Point mutations in a minibinder designed against a Rieske protein

The starting design was an 89-residue minibinder modelled against a Rieske (2Fe-2S) protein from Alphaproteobacteria, which it met mainly through its second and third helices. Nothing here rests on binding measurements; all structures and effects were predicted.

Target sequence: MARHVVAAVGEIPPGGRKLVTIRGREIGVFNLDGEFYALVNRCPHQGAALCTGVVVSRLEASLPGEYRLSQPGTMLRCPWHCWEFDIRTGQSWCDPNDIKARTYAVTVEPGEALAKGPFAAETVGVAVEHDYVVLTL

Starting design: MKKKKELVFVTDEQIQKIADDKKLTDDEKVDLGMRLIKYMSILEFKDYLSKEQIDEIMSLQFKLKKKKGESPFDFLRRFRKAVQKVINQ

Predicted starting complex, target first:
Amino acid sequence: MARHVVAAVGEIPPGGRKLVTIRGREIGVFNLDGEFYALVNRCPHQGAALCTGVVVSRLEASLPGEYRLSQPGTMLRCPWHCWEFDIRTGQSWCDPNDIKARTYAVTVEPGEALAKGPFAAETVGVAVEHDYVVLTL
Amino acid sequence: MKKKKELVFVTDEQIQKIADDKKLTDDEKVDLGMRLIKYMSILEFKDYLSKEQIDEIMSLQFKLKKKKGESPFDFLRRFRKAVQKVINQ
């Protein structure tokens, strides 16, 4: 697996996302209140561009007519059939054990560590005073 | 004889609560109501619905549109009926 610097942290504001292509894979990188997550841009249902979907709150339901919205901004709605996936885990709401979107490891690294470290990645343009979102795949 | 699957999820009272929420736009009412109806139907019947039925229920949100002059309340009742029809296929 290799590490890829995909953005400075400030390039992806809270609630924002960035679509990147790495080795032919389209990947959405999401900022959820300062925590970063990555999903494949391919809905496991029928292959829609998942990461173009609308971000919504999680719908929790226990009995008919009893529901609440929770965990704002954590679910990603597929644009084709409105399947919803947890951005943090890739699990679908309806079938979490069988239908999952692929996730990728994301870290936040200080520019100083990237500029000095053993990373062979393209660190040109890395400023030591910034933090960077690093995708592993 | 196969038993008809009877849907006892989202009631007219729940739909009315959504339709009357003054903090929501009509588009938000419609979106929330469709979302509730879809997910509650799947939760209630997931062990009895085929993958094709689940897919059809999920896709109804893009297939059914509110008509000109139709209230969010009336539209959501119509949407509920469409979901019920898929469940009873």
């Amino acid at each position: 697996m290799a590490r890829h610097v995909v953005a400075a942290v400030g390039e992806i504001p809270p609630g924002g996302r960035k679509l990147v292509t790495i080795r032919g894979r389209e990947i959405g990188v999401f900022n959820l209140d300062g925590e970063f997550y990555a999903l494949v841009n391919r809905c496991p249902h029928q292959g829609a561009a998942l990461c173009t979907g609308v971000v919504v709150s999680r719908l929790e339901a226990s009995l008919p007519g009893e529901y609440r919205l929770s965990q704002p901004g954590t679910m990603l709605r597929c644009p084709w059939h409105c399947w919803e996936f947890d951005i943090r885990t890739g699990q679908s709401w309806c079938d979490p054990n069988d239908i999952k979107a692929r996730t990728y490891a994301v870290t936040v690294e200080p520019g100083e560590a990237l500029a000095k470290g053993p990373f062979a990645a393209e660190t040109v343009g890395v400023a030591v005073e910034h933090d960077y979102v690093v995708l592993t795949l | 004889m196969k038993k008809k699957k009877e849907l006892v999820f989202v009631t007219d009272e729940q739909i009315q609560k959504i339709a009357d929420d003054k903090k929501l736009t009509d588009d938000e009412k419609v979106d929330l109501g469709m979302r509730l109806i879809k997910y509650m139907s799947i939760l209630e019947f997931k062990d009895y619905l085929s993958k094709e039925q689940i897919d059809e229920i999920m896709s109804l949100q893009f297939k059914l549109k509110k008509k000109k002059g139709e209230s969010p309340f009336d539209f959501l009742r119509r949407f509920r009926k469409a979901v019920q029809k898929v469940i009873n296929q």

Helix 2 of the binder lay against the target's Val56, Leu59, Tyr67, Leu69, Trp93 and Cys94, and formed salt bridges with its Arg77 and Glu84. Helix 3 covered the target's His45 and much of the stretch from Pro79 to Trp83, while the binder's Phe9 and Gln14 reached the target around Pro64 and Gly65. Each mutant was made from, and compared with, the best design at the time, called the parent.

Following F62Y, the target was predicted to be bound about as well as by the parent. Phe62, in helix 3, rested against the target's Pro79, Trp80 and Cys82. Tyrosine kept these contacts and added a hydrogen bond to the backbone of the target's Cys78, evidently for little net gain. The mutation was not kept.

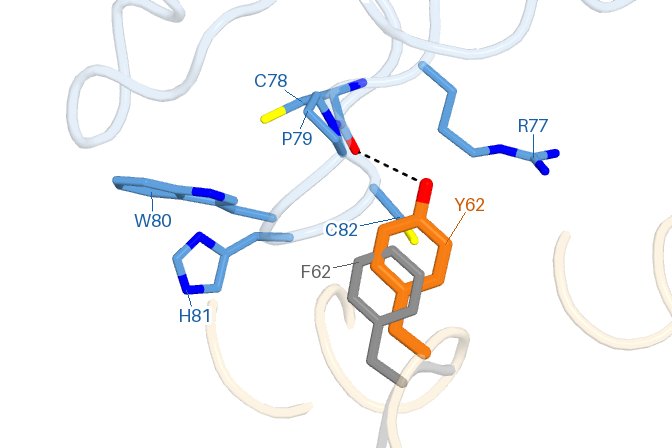
F62Y near target residues Arg77 to Cys82, with the old side chain in gray, the new one in orange and the target's residues in blue. The close-ups each come from a single predicted structure, whose polar contacts are dashed; only those that persist from model to model count as bonds in the text.

With I42M in place, the modelled target was engaged about as well as by the parent. Both side chains reached from helix 2 to the target's Cys94, so one nonpolar residue seemed to substitute for another. The binder's Gln14 lost its hydrogen bond to the backbone of the target's Gly65 without evident cost. Ile42 stayed.

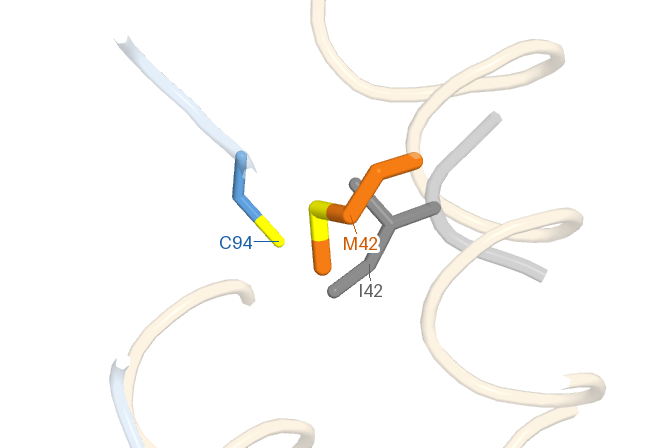
I42M beside the target's Cys94.

Binding was computed for M40Q, which neither helped nor hurt appreciably. Met40, in helix 2, only grazed the target's Ala61 and Pro64, and glutamine grazed Ala61 alone. So peripheral a position probably had little to lose by becoming polar. The parent was unchanged.

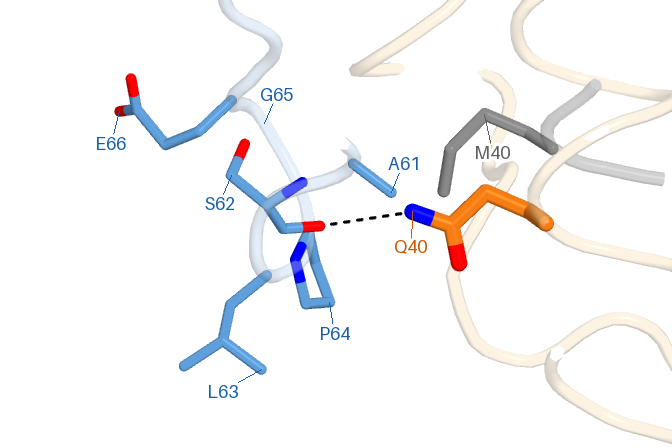
M40Q with target residues Ala61 to Glu66.

For predicted binding to the target, D55Y was beneficial. Asp55, in helix 3, had touched and hydrogen-bonded to the target's His45. Tyrosine instead lay against the target's Trp83, Cys94, Asp95 and Ile99 and hydrogen-bonded to Asp95. Elsewhere, the binder's Ile42 and Met58 reached the target's Trp93 and its Lys51 formed a salt bridge with the target's Asp98, while its Leu32 and Ile54 left the target's Leu69 and Trp83, respectively. A ring with a polar tip plausibly suited this partly nonpolar, partly acidic patch better than a short carboxylate. This mutant became the parent.

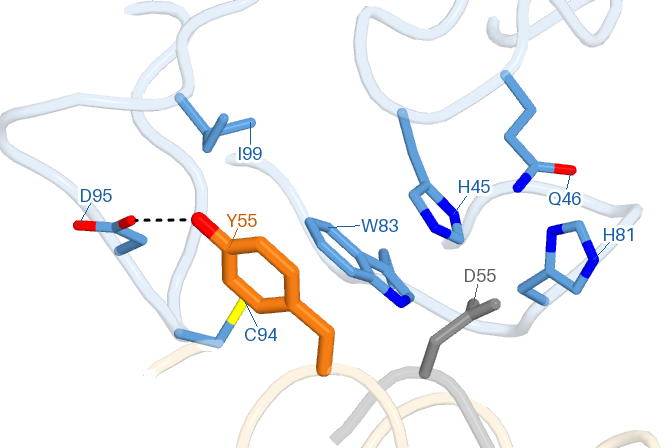
D55Y with the target's His45, Trp83, Cys94, Asp95 and Ile99.

The D31S form of the binder was predicted to grip the target less tightly. Asp31, in helix 2, had formed a salt bridge with the target's Arg77, which a short, uncharged serine could not reproduce. The mutant could not be placed reliably on the target, so its contacts were unknown and the missing charge pair was only a likely explanation. Asp31 was retained.

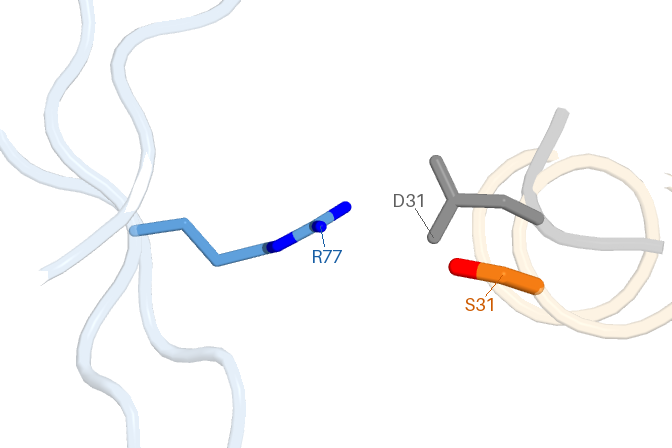
D31S opposite the target's Arg77.

With F62A, the computed hold of the binder on the target tightened greatly. In this parent Phe62 leaned on the target's Trp80 and His81. Alanine touched only His81, and the binder's Ser59 lost its own contact with that histidine. These losses did not explain the gain; possibly a small side chain let helix 3 settle more comfortably against the target loop. F62A was carried forward alongside D55Y.

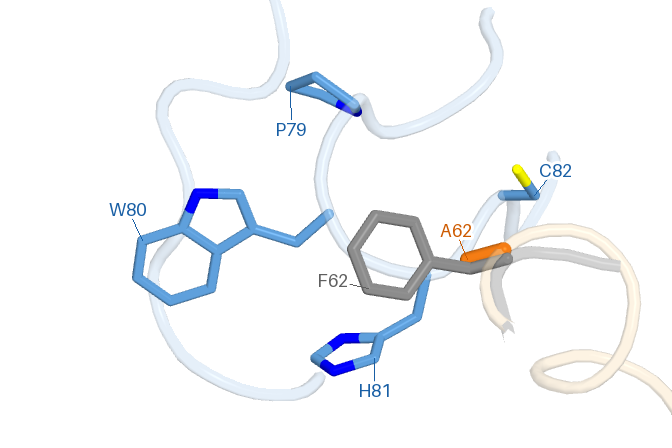
F62A with the target's Pro79, Trp80, His81 and Cys82.

Following K38I, the target was expected to be bound worse than by the parent. Lys38, in helix 2, donated a hydrogen bond to the backbone of the target's Cys82, whereas isoleucine made no lasting contact. The binder's Met40 and Tyr55 gained contacts with the target's Leu63 and Ile99, respectively, and its Gln61 bonded to the Cys82 backbone, while its Leu36 left the target's Leu59. These shifts apparently did not make up for the long, charged donor. The mutant was discarded.

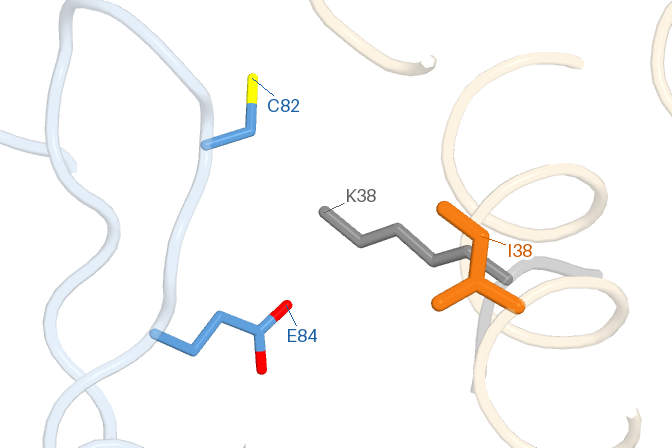
K38I near the target's Cys82 and Glu84.

With Y39M in place, the target was predicted to be engaged better than by the parent. Tyr39, in helix 2, sat against the target's Leu59, Glu84 and Trp93 and hydrogen-bonded to Glu84. Methionine kept the same neighbours without the hydrogen bond. That bond was therefore dispensable, and a flexible nonpolar chain may have fitted the space better than a rigid ring, although the contacts alone did not show this. Y39M joined the parent.

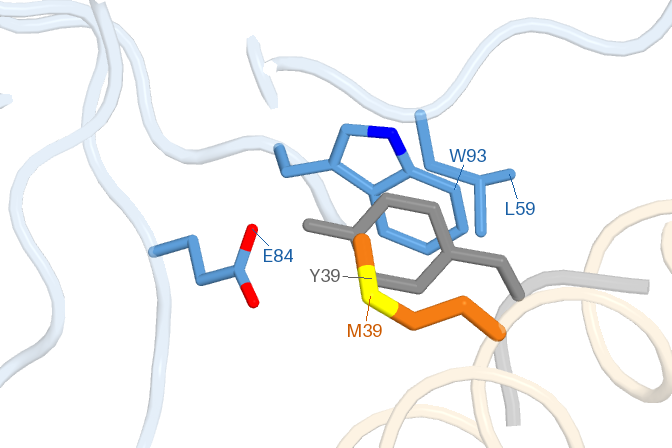
Y39M among the target's Leu59, Glu84 and Trp93.

Modelled binding was evaluated for L43W, which made little difference. Leu43, in helix 2, touched the target's Trp93; tryptophan lay instead against its Ala61, Leu63 and Pro64. The binder's Gln14 and Leu32 regained their contacts with the target's Gly65 and Leu69, respectively. Trading one nonpolar surface for another seemed to balance out, and Leu43 remained.

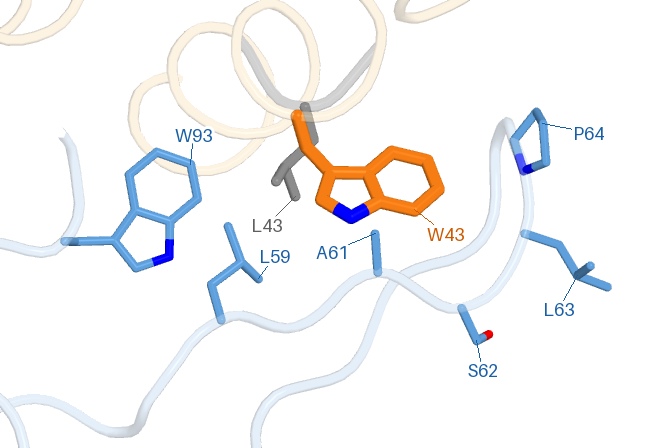
L43W with the target's Ala61, Leu63, Pro64 and Trp93.

For expected binding to the target, L36I was essentially inconsequential. Leucine and isoleucine at this helix 2 position both met the target's Leu59 and Tyr67, suggesting that the patch was indifferent to where the side chain branched. The hydrogen bond from the binder's Gln14 to the target's Gly65 also appeared. The mutation was not adopted.

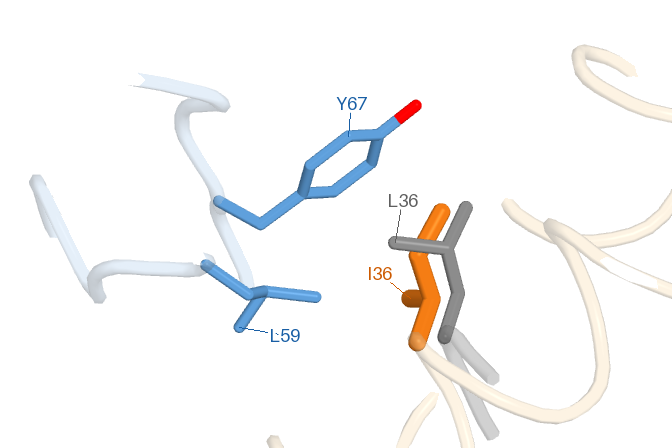
L36I against the target's Leu59 and Tyr67.

The L43M form of the binder gripped the target about as tightly as the parent in the prediction. Methionine preserved the leucine's contact with the target's Trp93 and extended to its Leu59 and Ala61, while the binder's Gln14 and Met40 both engaged the target's Gly65. As with tryptophan here, a wider reach brought no clear advantage, and the parent stood.

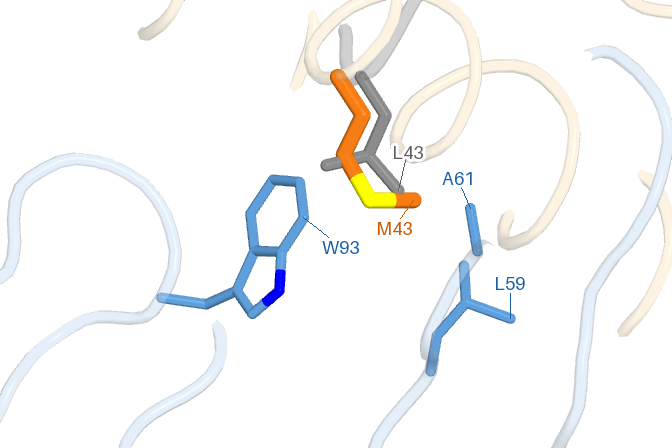
L43M with the target's Leu59, Ala61 and Trp93.

With M58R, the predicted hold of the binder on the target loosened greatly. Met58, in helix 3, nestled against the target's Trp83, Trp93 and Cys94. Arginine kept only Trp83 of these and hydrogen-bonded to the target's Ser92. The binder's Ile42 and Leu43 both lost the target's Trp93, Ile42 moving to Cys94, and the binder's Tyr55 lost Cys94. A charged group in this nonpolar cluster probably disrupted the packing of both helices. Met58 was kept.

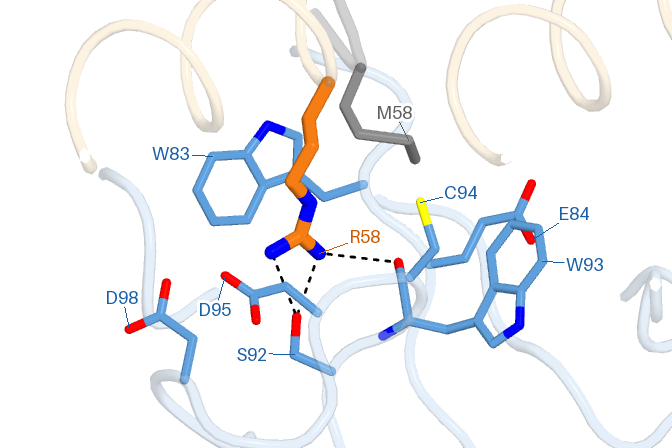
M58R with the target's Trp83, Ser92, Trp93 and Cys94.

Following A62K, the target was computed to be bound far worse than by the parent. Lysine gave up the alanine's contact with the target's His81 and lay against its Trp80, while the binder's Phe9 picked up the target's Leu63 and Pro64. Together with the earlier phenylalanine and tyrosine results, this suggested that large side chains suited the site poorly, although the charge may also have contributed. Ala62 stayed.

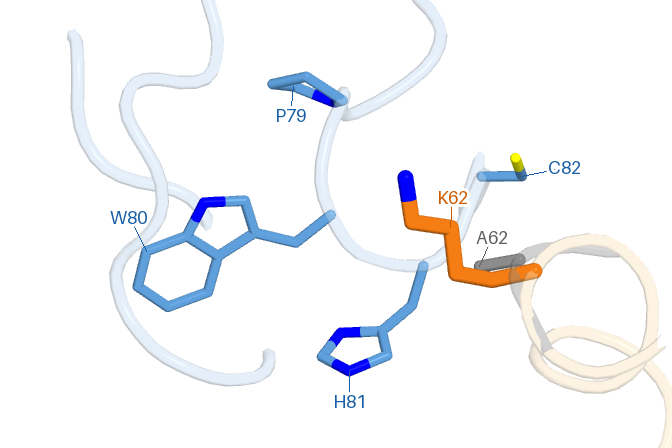
A62K with the target's Pro79, Trp80, His81 and Cys82.

With L36Y in place, the target was expected to be engaged about as well as by the parent. Tyrosine contacted the target's Leu59 and Tyr67, as leucine and isoleucine had, and the binder's Phe9 gained the target's Pro64. The position appeared to have room for a ring without rewarding it. The mutation was set aside.

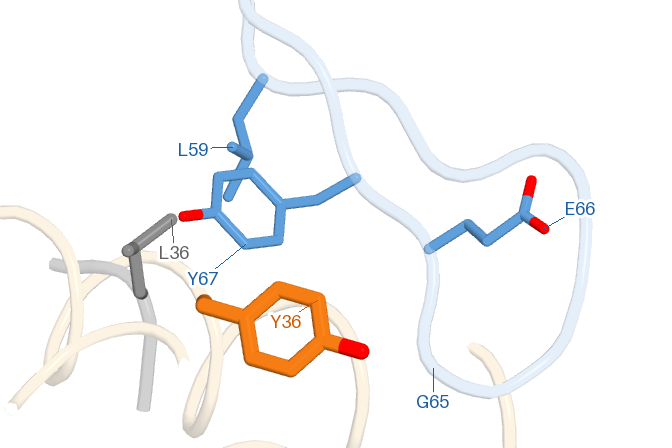
L36Y near the target's Leu59, Gly65, Glu66 and Tyr67.

Binding was modelled for R35G, which hurt it. From helix 2, Arg35 lay against the target's Val56, hydrogen-bonded to the backbone of its Ser57 and formed a salt bridge with its Glu84. Glycine made no stable contact and may also have destabilized the helix. These losses presumably outweighed any relief of repulsion between Arg35 and the target's nearby Arg77. The arginine was retained.

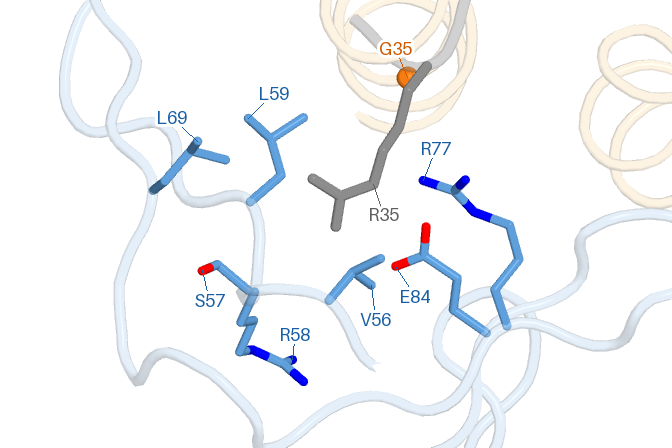
R35G with the target's Val56, Ser57, Arg77 and Glu84.

For computed binding to the target, K38V was very harmful. Valine touched the target's Trp93 but could not replace the lysine's hydrogen bond to the backbone of its Cys82. Elsewhere, the binder's Met39 left the target's Glu84, its Tyr55 left the target's Cys94, and its Ser59 lost a hydrogen bond to the target's Trp83. As with isoleucine, the missing donor was a likely cause, and beta-branched residues are also less suited to helices. Lys38 remained.

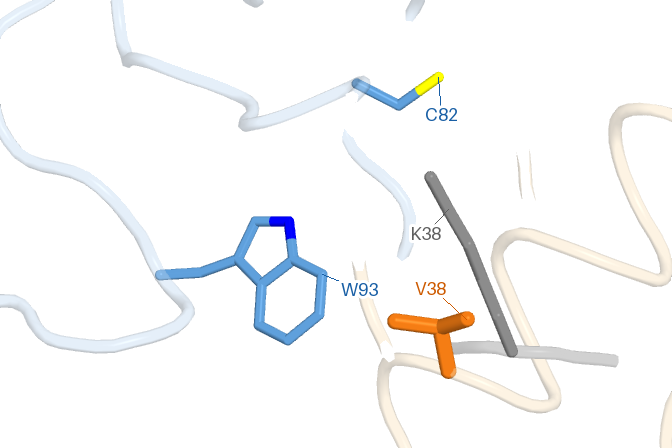
K38V with the target's Cys82 and Trp93.

The Q14S form of the binder was predicted to grip the target about as tightly as the parent. Gln14, in helix 1, only brushed the target's Gly65 in this parent; serine made no persistent contact, and the binder's Phe9 gained the target's Pro64. The glutamine's hydrogen bond had come and gone in other mutants without apparent consequence, consistent with a minor role. Q14S was not kept.

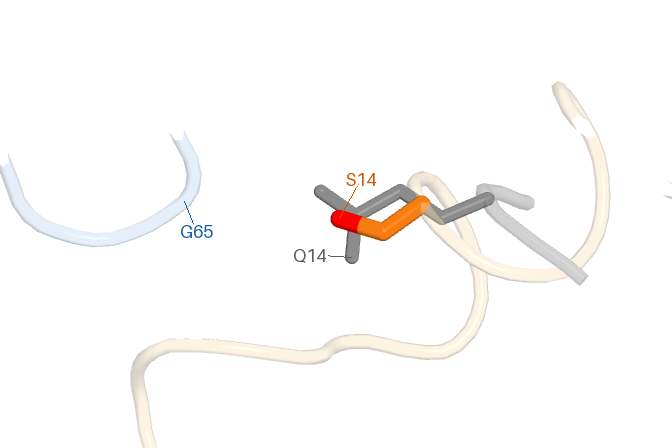
Q14S near the target's Gly65.

The best design overall carried Y39M, D55Y and F62A. Its predicted binding was far better than that of the starting design, and its interface was modelled with confidence.

Final design: MKKKKELVFVTDEQIQKIADDKKLTDDEKVDLGMRLIKMMSILEFKDYLSKEQIYEIMSLQAKLKKKKGESPFDFLRRFRKAVQKVINQ

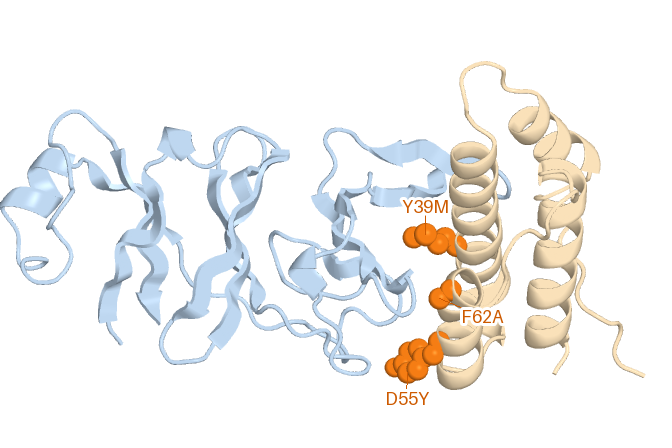
The whole final complex, with the target in pale blue, the binder in pale orange and the side chains that differ from the start as orange spheres.

The predictions favored a binder that covered the target's Trp83, Trp93 and Cys94 with largely nonpolar side chains. In this design that meant methionine at position 58, supported by Ile42 and Leu43; methionine rather than tyrosine at position 39, against the target's Leu59, Glu84 and Trp93; and tyrosine rather than aspartate at position 55, where it could also bond to the target's Asp95. Beside the target's Trp80 and His81, they favored a small residue, alanine, at position 62.

Around this core, the predictions favored keeping the charged residues of helix 2: Asp31 for the target's Arg77, Arg35 for its Glu84 and Ser57 backbone, and Lys38 for its Cys82 backbone. Binder positions 14, 36, 40, 42 and 43 tolerated the substitutions tried but gained nothing clear from them. The changes they disfavored were arginine in the nonpolar cluster at position 58, a large side chain at position 62, and replacement of the charged residues at 31, 35 and 38 with side chains unable to make the same polar contacts.